# Tuning a minibinder against an archaeal nucleoside triphosphate pyrophosphatase

The starting design was a 65-residue helical minibinder, modelled lying across a mostly helical patch of a nucleoside triphosphate pyrophosphatase from Archaea. Nobody measured binding here: every structure and outcome below came from structure prediction.

Target sequence: MRVWLASASQRRCQWLNERLKHVECYALEGIDENIRQSTVGETVSEICRIKANAVPKNHGYDIVIVSDTLVEDPDDETQALGKPMNKEEALRMLLRIRGSTHKVWTGTAVLENGNWKFSLEHAVVKIDYFSDDVLVELIETGSWKGKAGGYDLAGQMGKYAYLVKGSESVVLGLSIEPFKHLLRKT

Starting design: MTLKELLKSMSREEKKAFKEALNERNLYERHPKMSDKEWEKFKEAKIELFEEFGDTAGVEYLKSH

Structure prediction before any mutation:
């Protein structure tokens, strides 16, 4: 069985390869993810649909998985905390989430036997207060690079972040229901 | 390294963007769990940033609060 995860996300790729055999991980090309809807959740759903529609019909895989994840601003459901492009954006995002609670939205779609199955979920993550010394260390070590909201549960931020509601896989970037039946039995 | 030193290490474009974000997002506010000592240090870093870009109104506000 050949599985294509149409994502460059190392977290998604690692998570799937630990649980499935022969997962190929590489992103779709030419996807404009700057689309916005009225809420972050709706935006994730629409981007997930756009990604699914961009999968070539002659892809040559048995399973194709697309996914999109956004971190919702703790005070504004219409605003996402994207992936920081520099230290300034990382600093600003970490200050927004420090000592507060926010939603993480993930949409995942799976193509199997010519049919798409979609799932949209959110998780609620609380970030404990951490000192400015910790903040500066997080920025300088680069823990924020390539991560929505500037953090990773599995990284340095993991000791300050805890899941209040929802699945950890949602925070990592996968809503598993559409492909849960493919996961290894054990 | 301190927050002040981190800000100094940023490009001028980054520092300007952060200063403007403080104005737009009201990041002046003290976090409820921030100690008095941490707040004073955070405030000092903001004042220095505002001074760098000539934002005298922001400096005066922070010095009075």
């Amino acid at each position: 069985m050949r599985v294509w995860l149409a994502s460059a996300s190392q977290r998604r790729c690692q998570w799937l390869n630990e649980r499935l055999k022969h997962v190929e991980c590489y992103a779709l090309e030419g996807i404009d993810e700057n689309i916005r809807q009225s809420t972050v959740g709706e935006t994730v759903s629409e981007i997930c649909r756009i990604k699914a529609n961009a999968v070539p019909k002659n892809h040559g895989y048995d399973i194709v998985i697309v996914s999109d994840t956004l971190v919702e601003d703790p005070d504004d459901e219409t605003q996402a905390l994207g992936k920081p492009m520099n230290k300034e954006e990382a600093l600003r995002m970490l200050l927004r989430i420090r000592g507060s609670t926010h939603k993480v939205w993930t949409g995942t779609a799976v193509l199997e036997n010519g049919n798409w199955k979609f799932s949209l979920e959110h998780a609620v993550v609380k970030i404990d207060y951490f000192s400015d010394d910790v903040l500066v260390e997080l920025i300088e070590t680069g823990s924020w690079k390539g991560k929505a909201g500037g953090y990773d549960l599995a990284g340095q931020m993991g000791k300050y972040a805890y899941l209040v509601k929802g699945s950890e896989s949602v925070v990592l970037g996968l809503s598993i229901e559409p492909f849960k039946h493919l996961l290894r039995k054990t | 390294m301190t927050l002040k030193e981190l800000l100094k290490s940023m490009s001028r474009e980054e520092k300007k963007a952060f200063k403007e974000a403080l104005n737009e997002r009201n990041l002046y506010e003290r976090h409820p769990k921030m100690s008095d000592k941490e707040w004073e240090k955070f405030k000092e870093a903001k004042i220095e940033l505002f001074e760098e870009f000539g934002d005298t109104a922001g400096v005066e506000y922070l010095k009075s609060h």

The binder's N-terminus and first helix put M1, L3 and L6 against target L91, V136, I139 and E140. Binder M10, in the following loop, and E14, A17, F18 and A21, in the second helix, covered the target stretch from N86 to L95. Binder R25 formed a salt bridge with target D73 but also sat near the like-charged R96. Further along, binder H31, K33 and E38 gathered around target Y129, and binder F42 met target L95.

Each round was compared with the template, meaning the best design up to that point.

## Round 1: position 18

Changing F to Q at position 18, in the second helix, was predicted to be severely damaging. The phenylalanine had rested against target E88, L91, R92 and L95, a surface made of leucines and the aliphatic stems of charged residues. With glutamine, the binder could no longer be placed reliably. A polar amide was probably a poor substitute for a broad, nonpolar ring on that surface. The starting design remained the template.

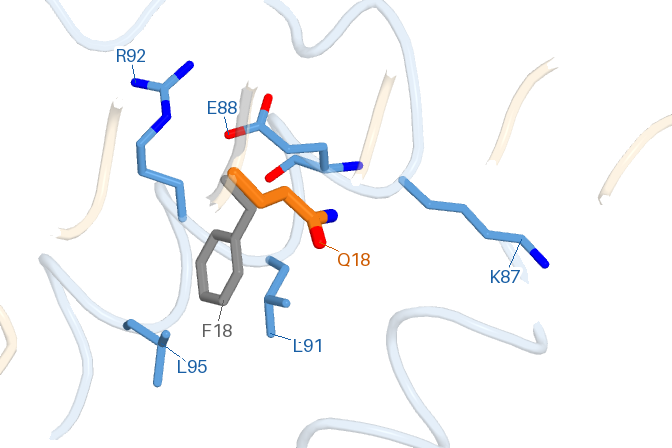
F to Q at position 18, overlaid on the earlier pose beside target E88, L91, R92 and L95, with the old side chain gray, the new one orange and target residues blue. These views use one predicted model apiece and draw its polar contacts as dashes; the text goes by what most predictions agree on, which may be fewer bonds.

## Round 2: position 10

M to V at position 10, in the loop between the first two helices, was predicted to be damaging. Methionine had reached target K87, E88 and L91, whereas the valine variant had no dependable binding pose. Valine is hydrophobic too, but it is shorter and branches right next to the backbone, so it may have fitted this loop less well. The change was dropped.

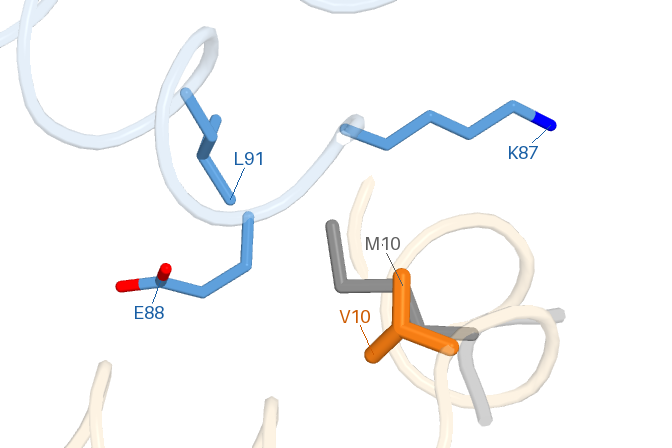
M to V at position 10, with target K87, E88 and L91.

## Round 3: position 10

The next change, M to T at position 10, was predicted to be damaging. Again, a model with methionine against target K87, E88 and L91 gave way to one with an uncertain placement. Threonine has roughly valine's shape with a hydroxyl in place of a methyl, which suggested that the short, beta-branched shape was the shared problem. The template stayed as it was.

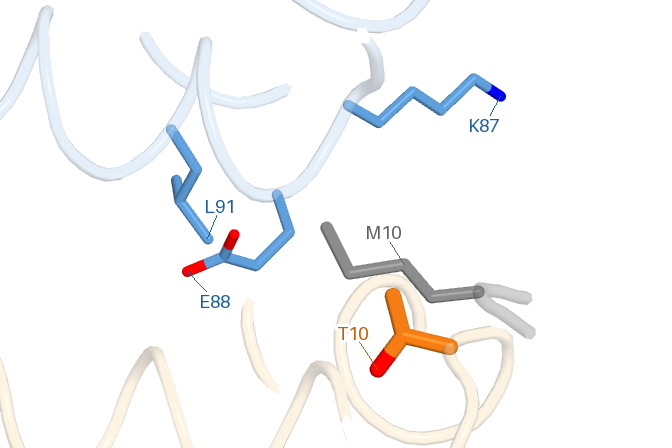
M to T at position 10, near target K87, E88 and L91.

## Round 4: position 10

M to L at position 10 was predicted to be advantageous. Leucine only grazed target K87 and E88 and lacked methionine's contact with L91. Elsewhere, binder R25 gained a salt bridge with target D75, and binder F18 lost its contact with target R92.

These contacts did not clearly explain the gain. Leucine branches one carbon further out than valine or threonine and is less flexible than methionine, so it may have supported the loop better. This variant became the template.

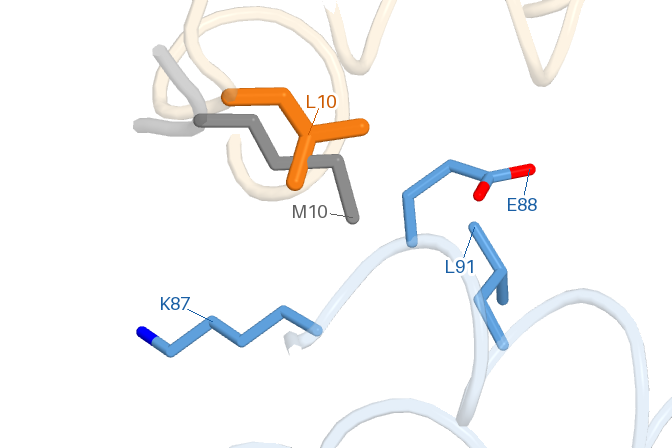
M to L at position 10, alongside target K87, E88 and L91.

## Round 5: positions 2, 14 and 17

This round combined T to I at position 2, E to H at position 14 and A to N at position 17, and the set was predicted to be strongly damaging. At the N-terminus, isoleucine brushed target V136 just as threonine had. In the second helix, H14 gave up the glutamate's contacts with target N86 and E88, while N17 lay more closely against E88 than alanine had.

Binder L3 and L10 gained some packing, but F18 lost both a backbone hydrogen bond to target E88 and its contact with L95, and binder E38 lost its hydrogen bond to target Y129. The second helix may have been unseated, though no single change could be blamed. None was kept.

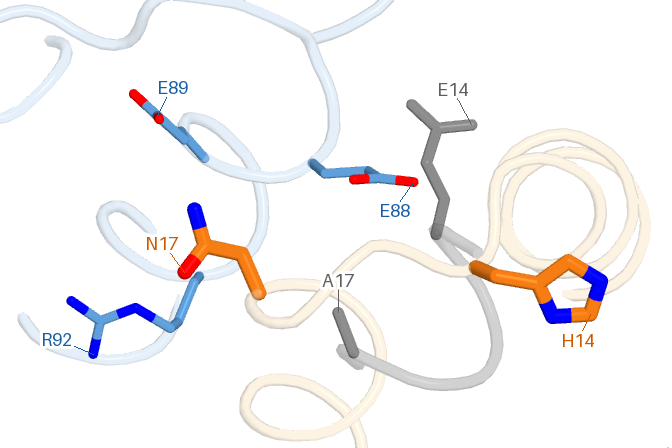
E to H at position 14 and A to N at position 17, with the old binder overlaid on the new pose near target E88, E89 and R92.

## Round 6: positions 10, 25 and 42

Together, L to R at position 10, R to A at position 25 and F to Y at position 42 were predicted to be highly damaging. In the template, L10 had skimmed target K87 and E88, R25 had paired with target D75, and F42, in the third helix, had touched target L95. The variant yielded no trustworthy complex. Placing a positive charge near K87, removing a salt bridge and adding a hydroxyl near a leucine were all plausible costs, but this round could not separate them. The template was unchanged.

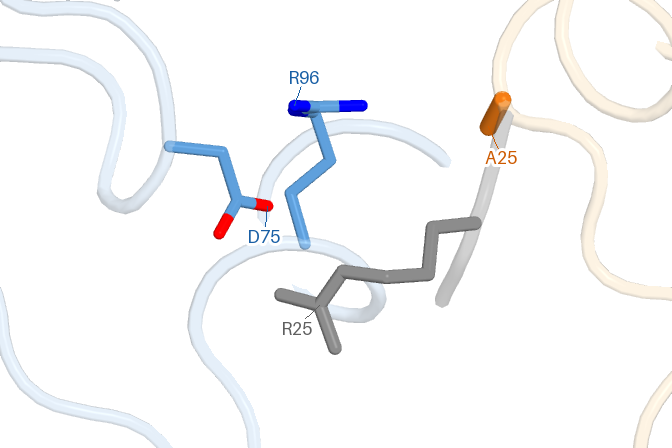
R to A at position 25, superimposed on the earlier pose with target D75 and R96.

## Round 7: positions 3, 33 and 38

L to K at position 3, K to Y at position 33 and E to Q at position 38 were predicted to be very damaging as a group. L3, in the first helix, had leaned on target V136. Loop residue K33 had lain against target Y129, to which E38 in the third helix had made a hydrogen bond. After the changes, the binder's position was unresolved. A charged lysine facing a valine was a reasonable suspect, but so was the disturbance around Y129. All three were discarded.

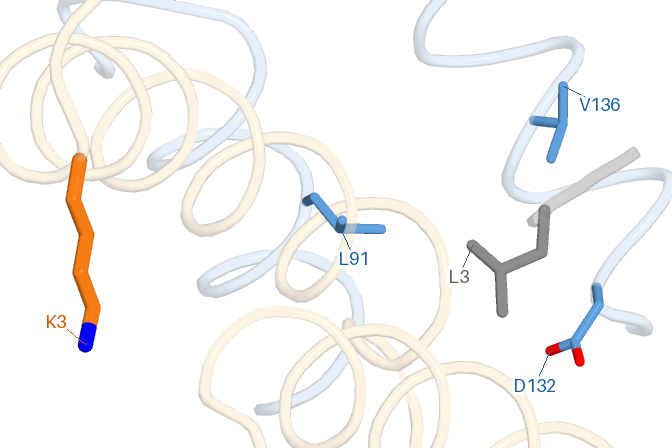
L to K at position 3, mapped onto the earlier pose near target L91, D132 and V136.

## Round 8: position 26

N to W at position 26, in the loop after the second helix, was predicted to be tolerated, with essentially no effect. Asparagine had contacted target R96, and tryptophan extended that contact to L95. Covering more surface brought no evident benefit at this spot, so the template kept its asparagine.

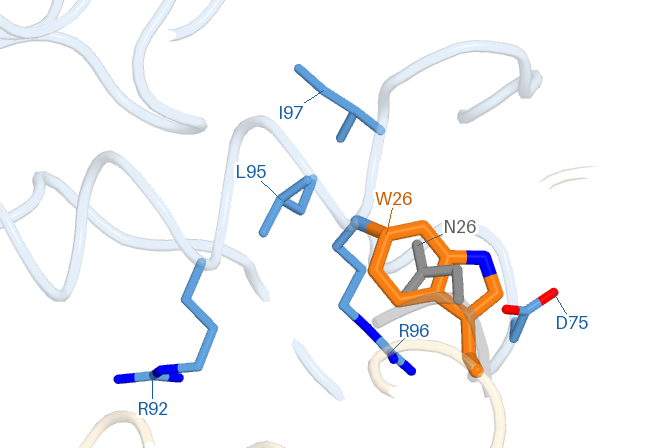
N to W at position 26, with target D75, R92, L95, R96 and I97.

## Round 9: position 14

Replacing E with M at position 14, in the second helix, was predicted to be damaging. Methionine touched the same target residues as glutamate, N86 and E88. Binder L6 even gained contact with target L91, and binder R25 with target R96, so lost packing did not account for the result. Glutamate's negative charge may have been useful near the start of its own helix or near target K87. E14 was retained.

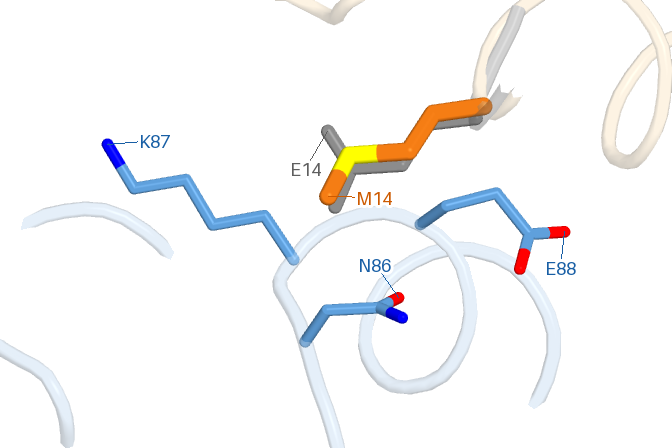
E to M at position 14, beside target N86, K87 and E88.

## Round 10: position 7

In the first helix, L to I at position 7 was predicted to be advantageous. Both side chains made only glancing contact with target L91. However, binder L3 gained contact with target D132, while the salt bridge between binder R25 and target D75 disappeared. The benefit was perhaps indirect, with isoleucine adjusting how the first helix sat, and that salt bridge appeared dispensable. The I7 variant became the template.

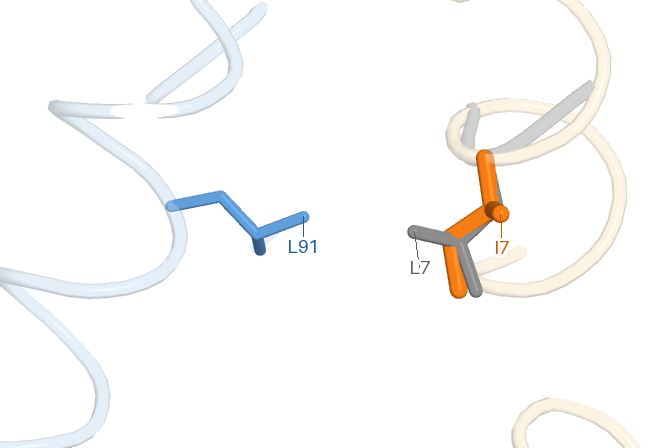
L to I at position 7, next to target L91.

## Round 11: positions 25, 26 and 46

The combination of R to Y at position 25, N to G at position 26 and K to F at position 46 was predicted to be advantageous. R25, at the end of the second helix, had no lasting target partner by this point, whereas tyrosine lay against target R96. G26 gave up asparagine's faint contacts with target D75 and R96. In the third helix, F46 just reached target L95, which lysine had not. Binder E14 also lost its contact with target N86.

An aromatic ring can lie along an arginine without the repulsion of a second positive charge, and glycine can ease the turn out of a helix. Either could have helped, as could the new phenylalanine, since none was tested alone. All three went into the template.

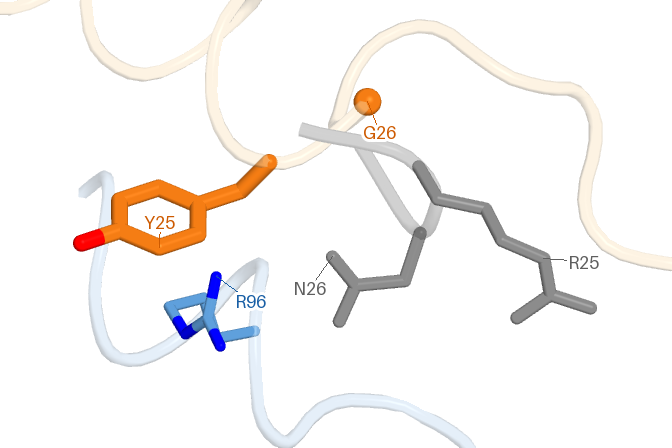
R to Y at position 25 and N to G at position 26, with the old binder overlaid on the new pose near target R96.

## Round 12: positions 6, 25 and 34

L to F at position 6, Y to D at position 25 and M to W at position 34 were jointly predicted to be severely damaging. In the first helix, F6 kept leucine's contacts with target V136 and I139 and added K87, L91 and E140. D25 formed a salt bridge with target R96, and W34, in a loop, touched target Y129 as methionine had.

Against those gains, binder M1 lost target E140, binder L10 lost target E88 and binder L27 lost target L95. The bulkier residues may have displaced their neighbors, or aspartate may have replaced tyrosine poorly despite its complementary charge. The template was left alone.

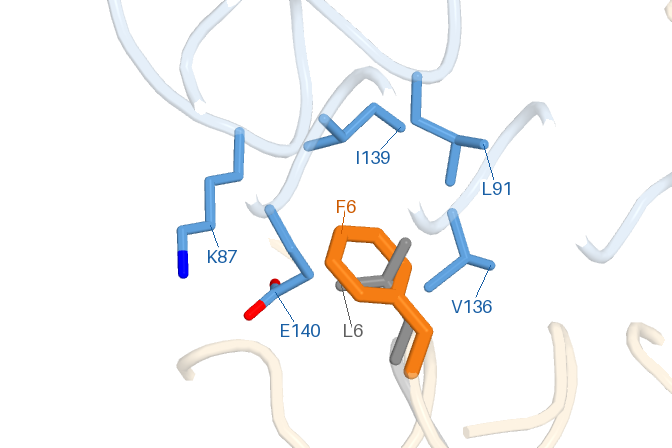
L to F at position 6, among target K87, L91, V136, I139 and E140.

## Round 13: position 42

F to N at position 42, in the third helix, was predicted to be tolerated, leaving the design about level with the template. Phenylalanine had by now only light contact with target L95, R98 and D132, and asparagine made a hydrogen bond to D132 instead. Binder E38 gained hydrogen bonds to target Y129 and the D132 backbone, plus contact with S131, while binder L27 lost target R92. The new polar contacts seemed to do no more than offset the lost packing, and F42 stayed.

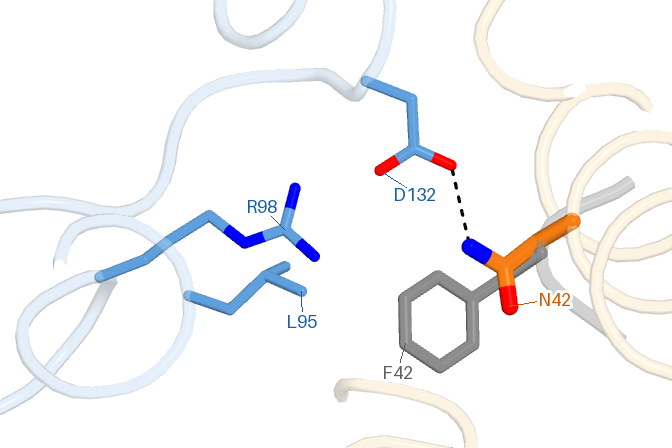
F to N at position 42, with target L95, R98 and D132.

## Round 14: position 58

The change from G to S at position 58, in the fourth helix, was predicted to be tolerated, with no real difference. Neither residue engaged the target, and the binder apparently had room for the small side chain. It was not carried forward.

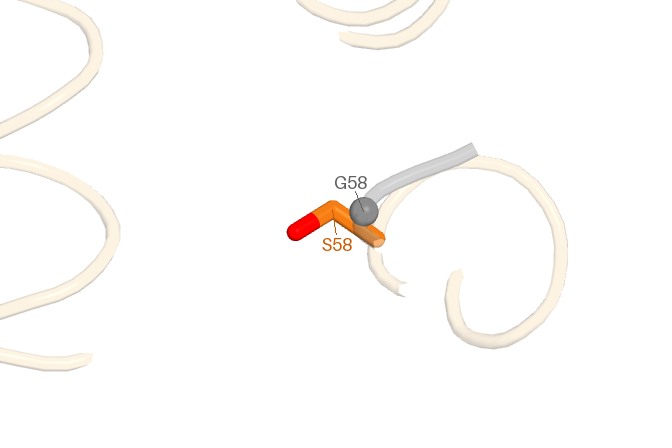
G to S at position 58, with no target residue close enough to draw.

## Round 15: position 8

K to R at position 8, in the first helix, was predicted to be tolerated and effectively neutral. The swap preserved the positive charge, and neither side chain held a contact with the target. The template kept lysine.

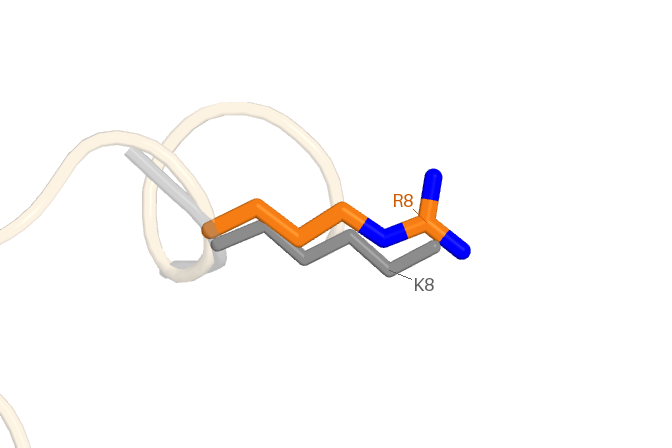
K to R at position 8, where no target residue is near enough to show.

## Round 16: position 4

Swapping K for L at position 4, also in the first helix, was predicted to be tolerated, with no appreciable shift. Like lysine, leucine found no consistent partner on the target, so its hydrophobic surface presumably had nothing there to cover. K4 remained.

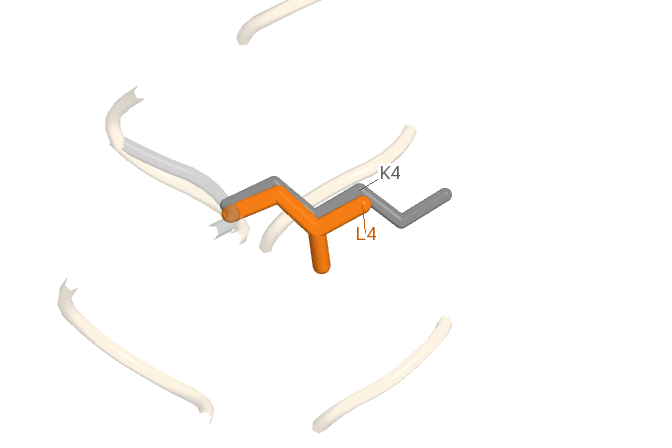
K to L at position 4, without any target residue in drawing range.

## Round 17: positions 1, 2 and 18

M to K at position 1, T to K at position 2 and F to N at position 18 were together predicted to be strongly damaging. At the N-terminus, M1 had rested on target V136 and E140, and T2 had grazed V136. F18 had covered target E88, L91, R92 and L95, with a backbone hydrogen bond to E88. The variant could not be docked with any certainty. Losing the ring was a likely cause given round 1, although the lysines may have contributed. The changes were rejected.

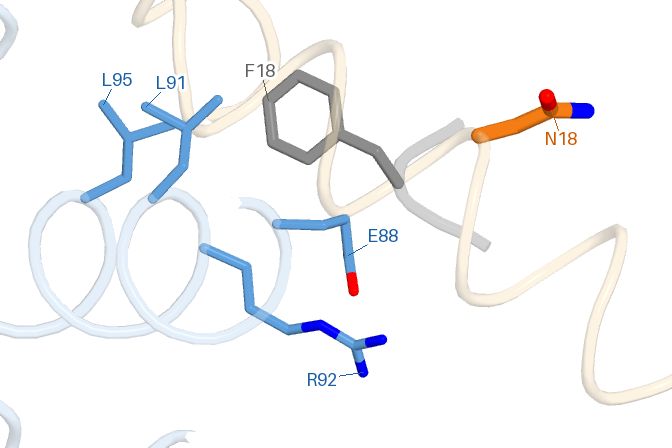
F to N at position 18, overlaid on the earlier pose with target E88, L91, R92 and L95.

## The final design and what the predictions favor

The best design was the template from round 11. It carried L to I at position 7, M to L at position 10, R to Y at position 25, N to G at position 26 and K to F at position 46. It was predicted to be far better than the start, with a confidently modelled interface.

Final design: MTLKELIKSLSREEKKAFKEALNEYGLYERHPKMSDKEWEKFKEAFIELFEEFGDTAGVEYLKSH

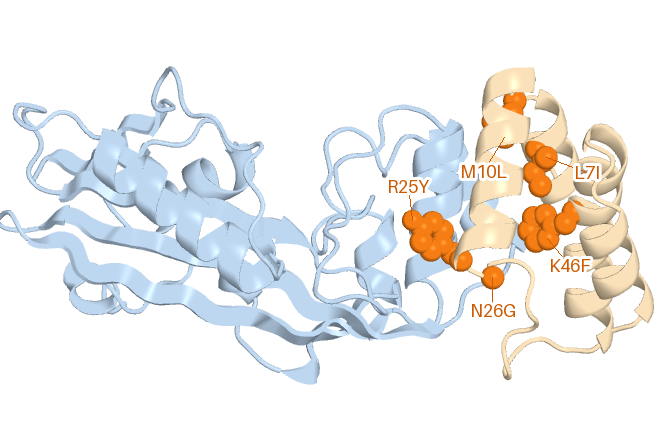
The whole final complex, with the target pale blue, the binder pale orange and the side chains that differ from the start as orange spheres.

The predictions favored a binder that covers the target helix bearing E88, L91, R92, L95 and R96 with mostly nonpolar side chains. Binder F18 was central, with A21, Y25 and L27 continuing along that helix. On one flank, the hydrophobic M1, L3 and L6 covered the target surface around V136 and I139. On the other, binder H31, K33 and M34 surrounded target Y129.

Near target E88, the models preferred leucine at binder position 10 and glutamate at 14. Isoleucine beat leucine at 7, and Y25, G26 and F46 were favored as a set. Positions 4, 8, 42 and 58 accepted the substitutions tried without gaining from them.

The predictions argued against a polar amide at binder position 18, short beta-branched residues at 10 and methionine at 14. They also gave little reason to chase contacts for their own sake, since extra bulk, hydrogen bonds and salt bridges often brought no gain, and the computed binding was best where the nonpolar cover around F18 stayed in place.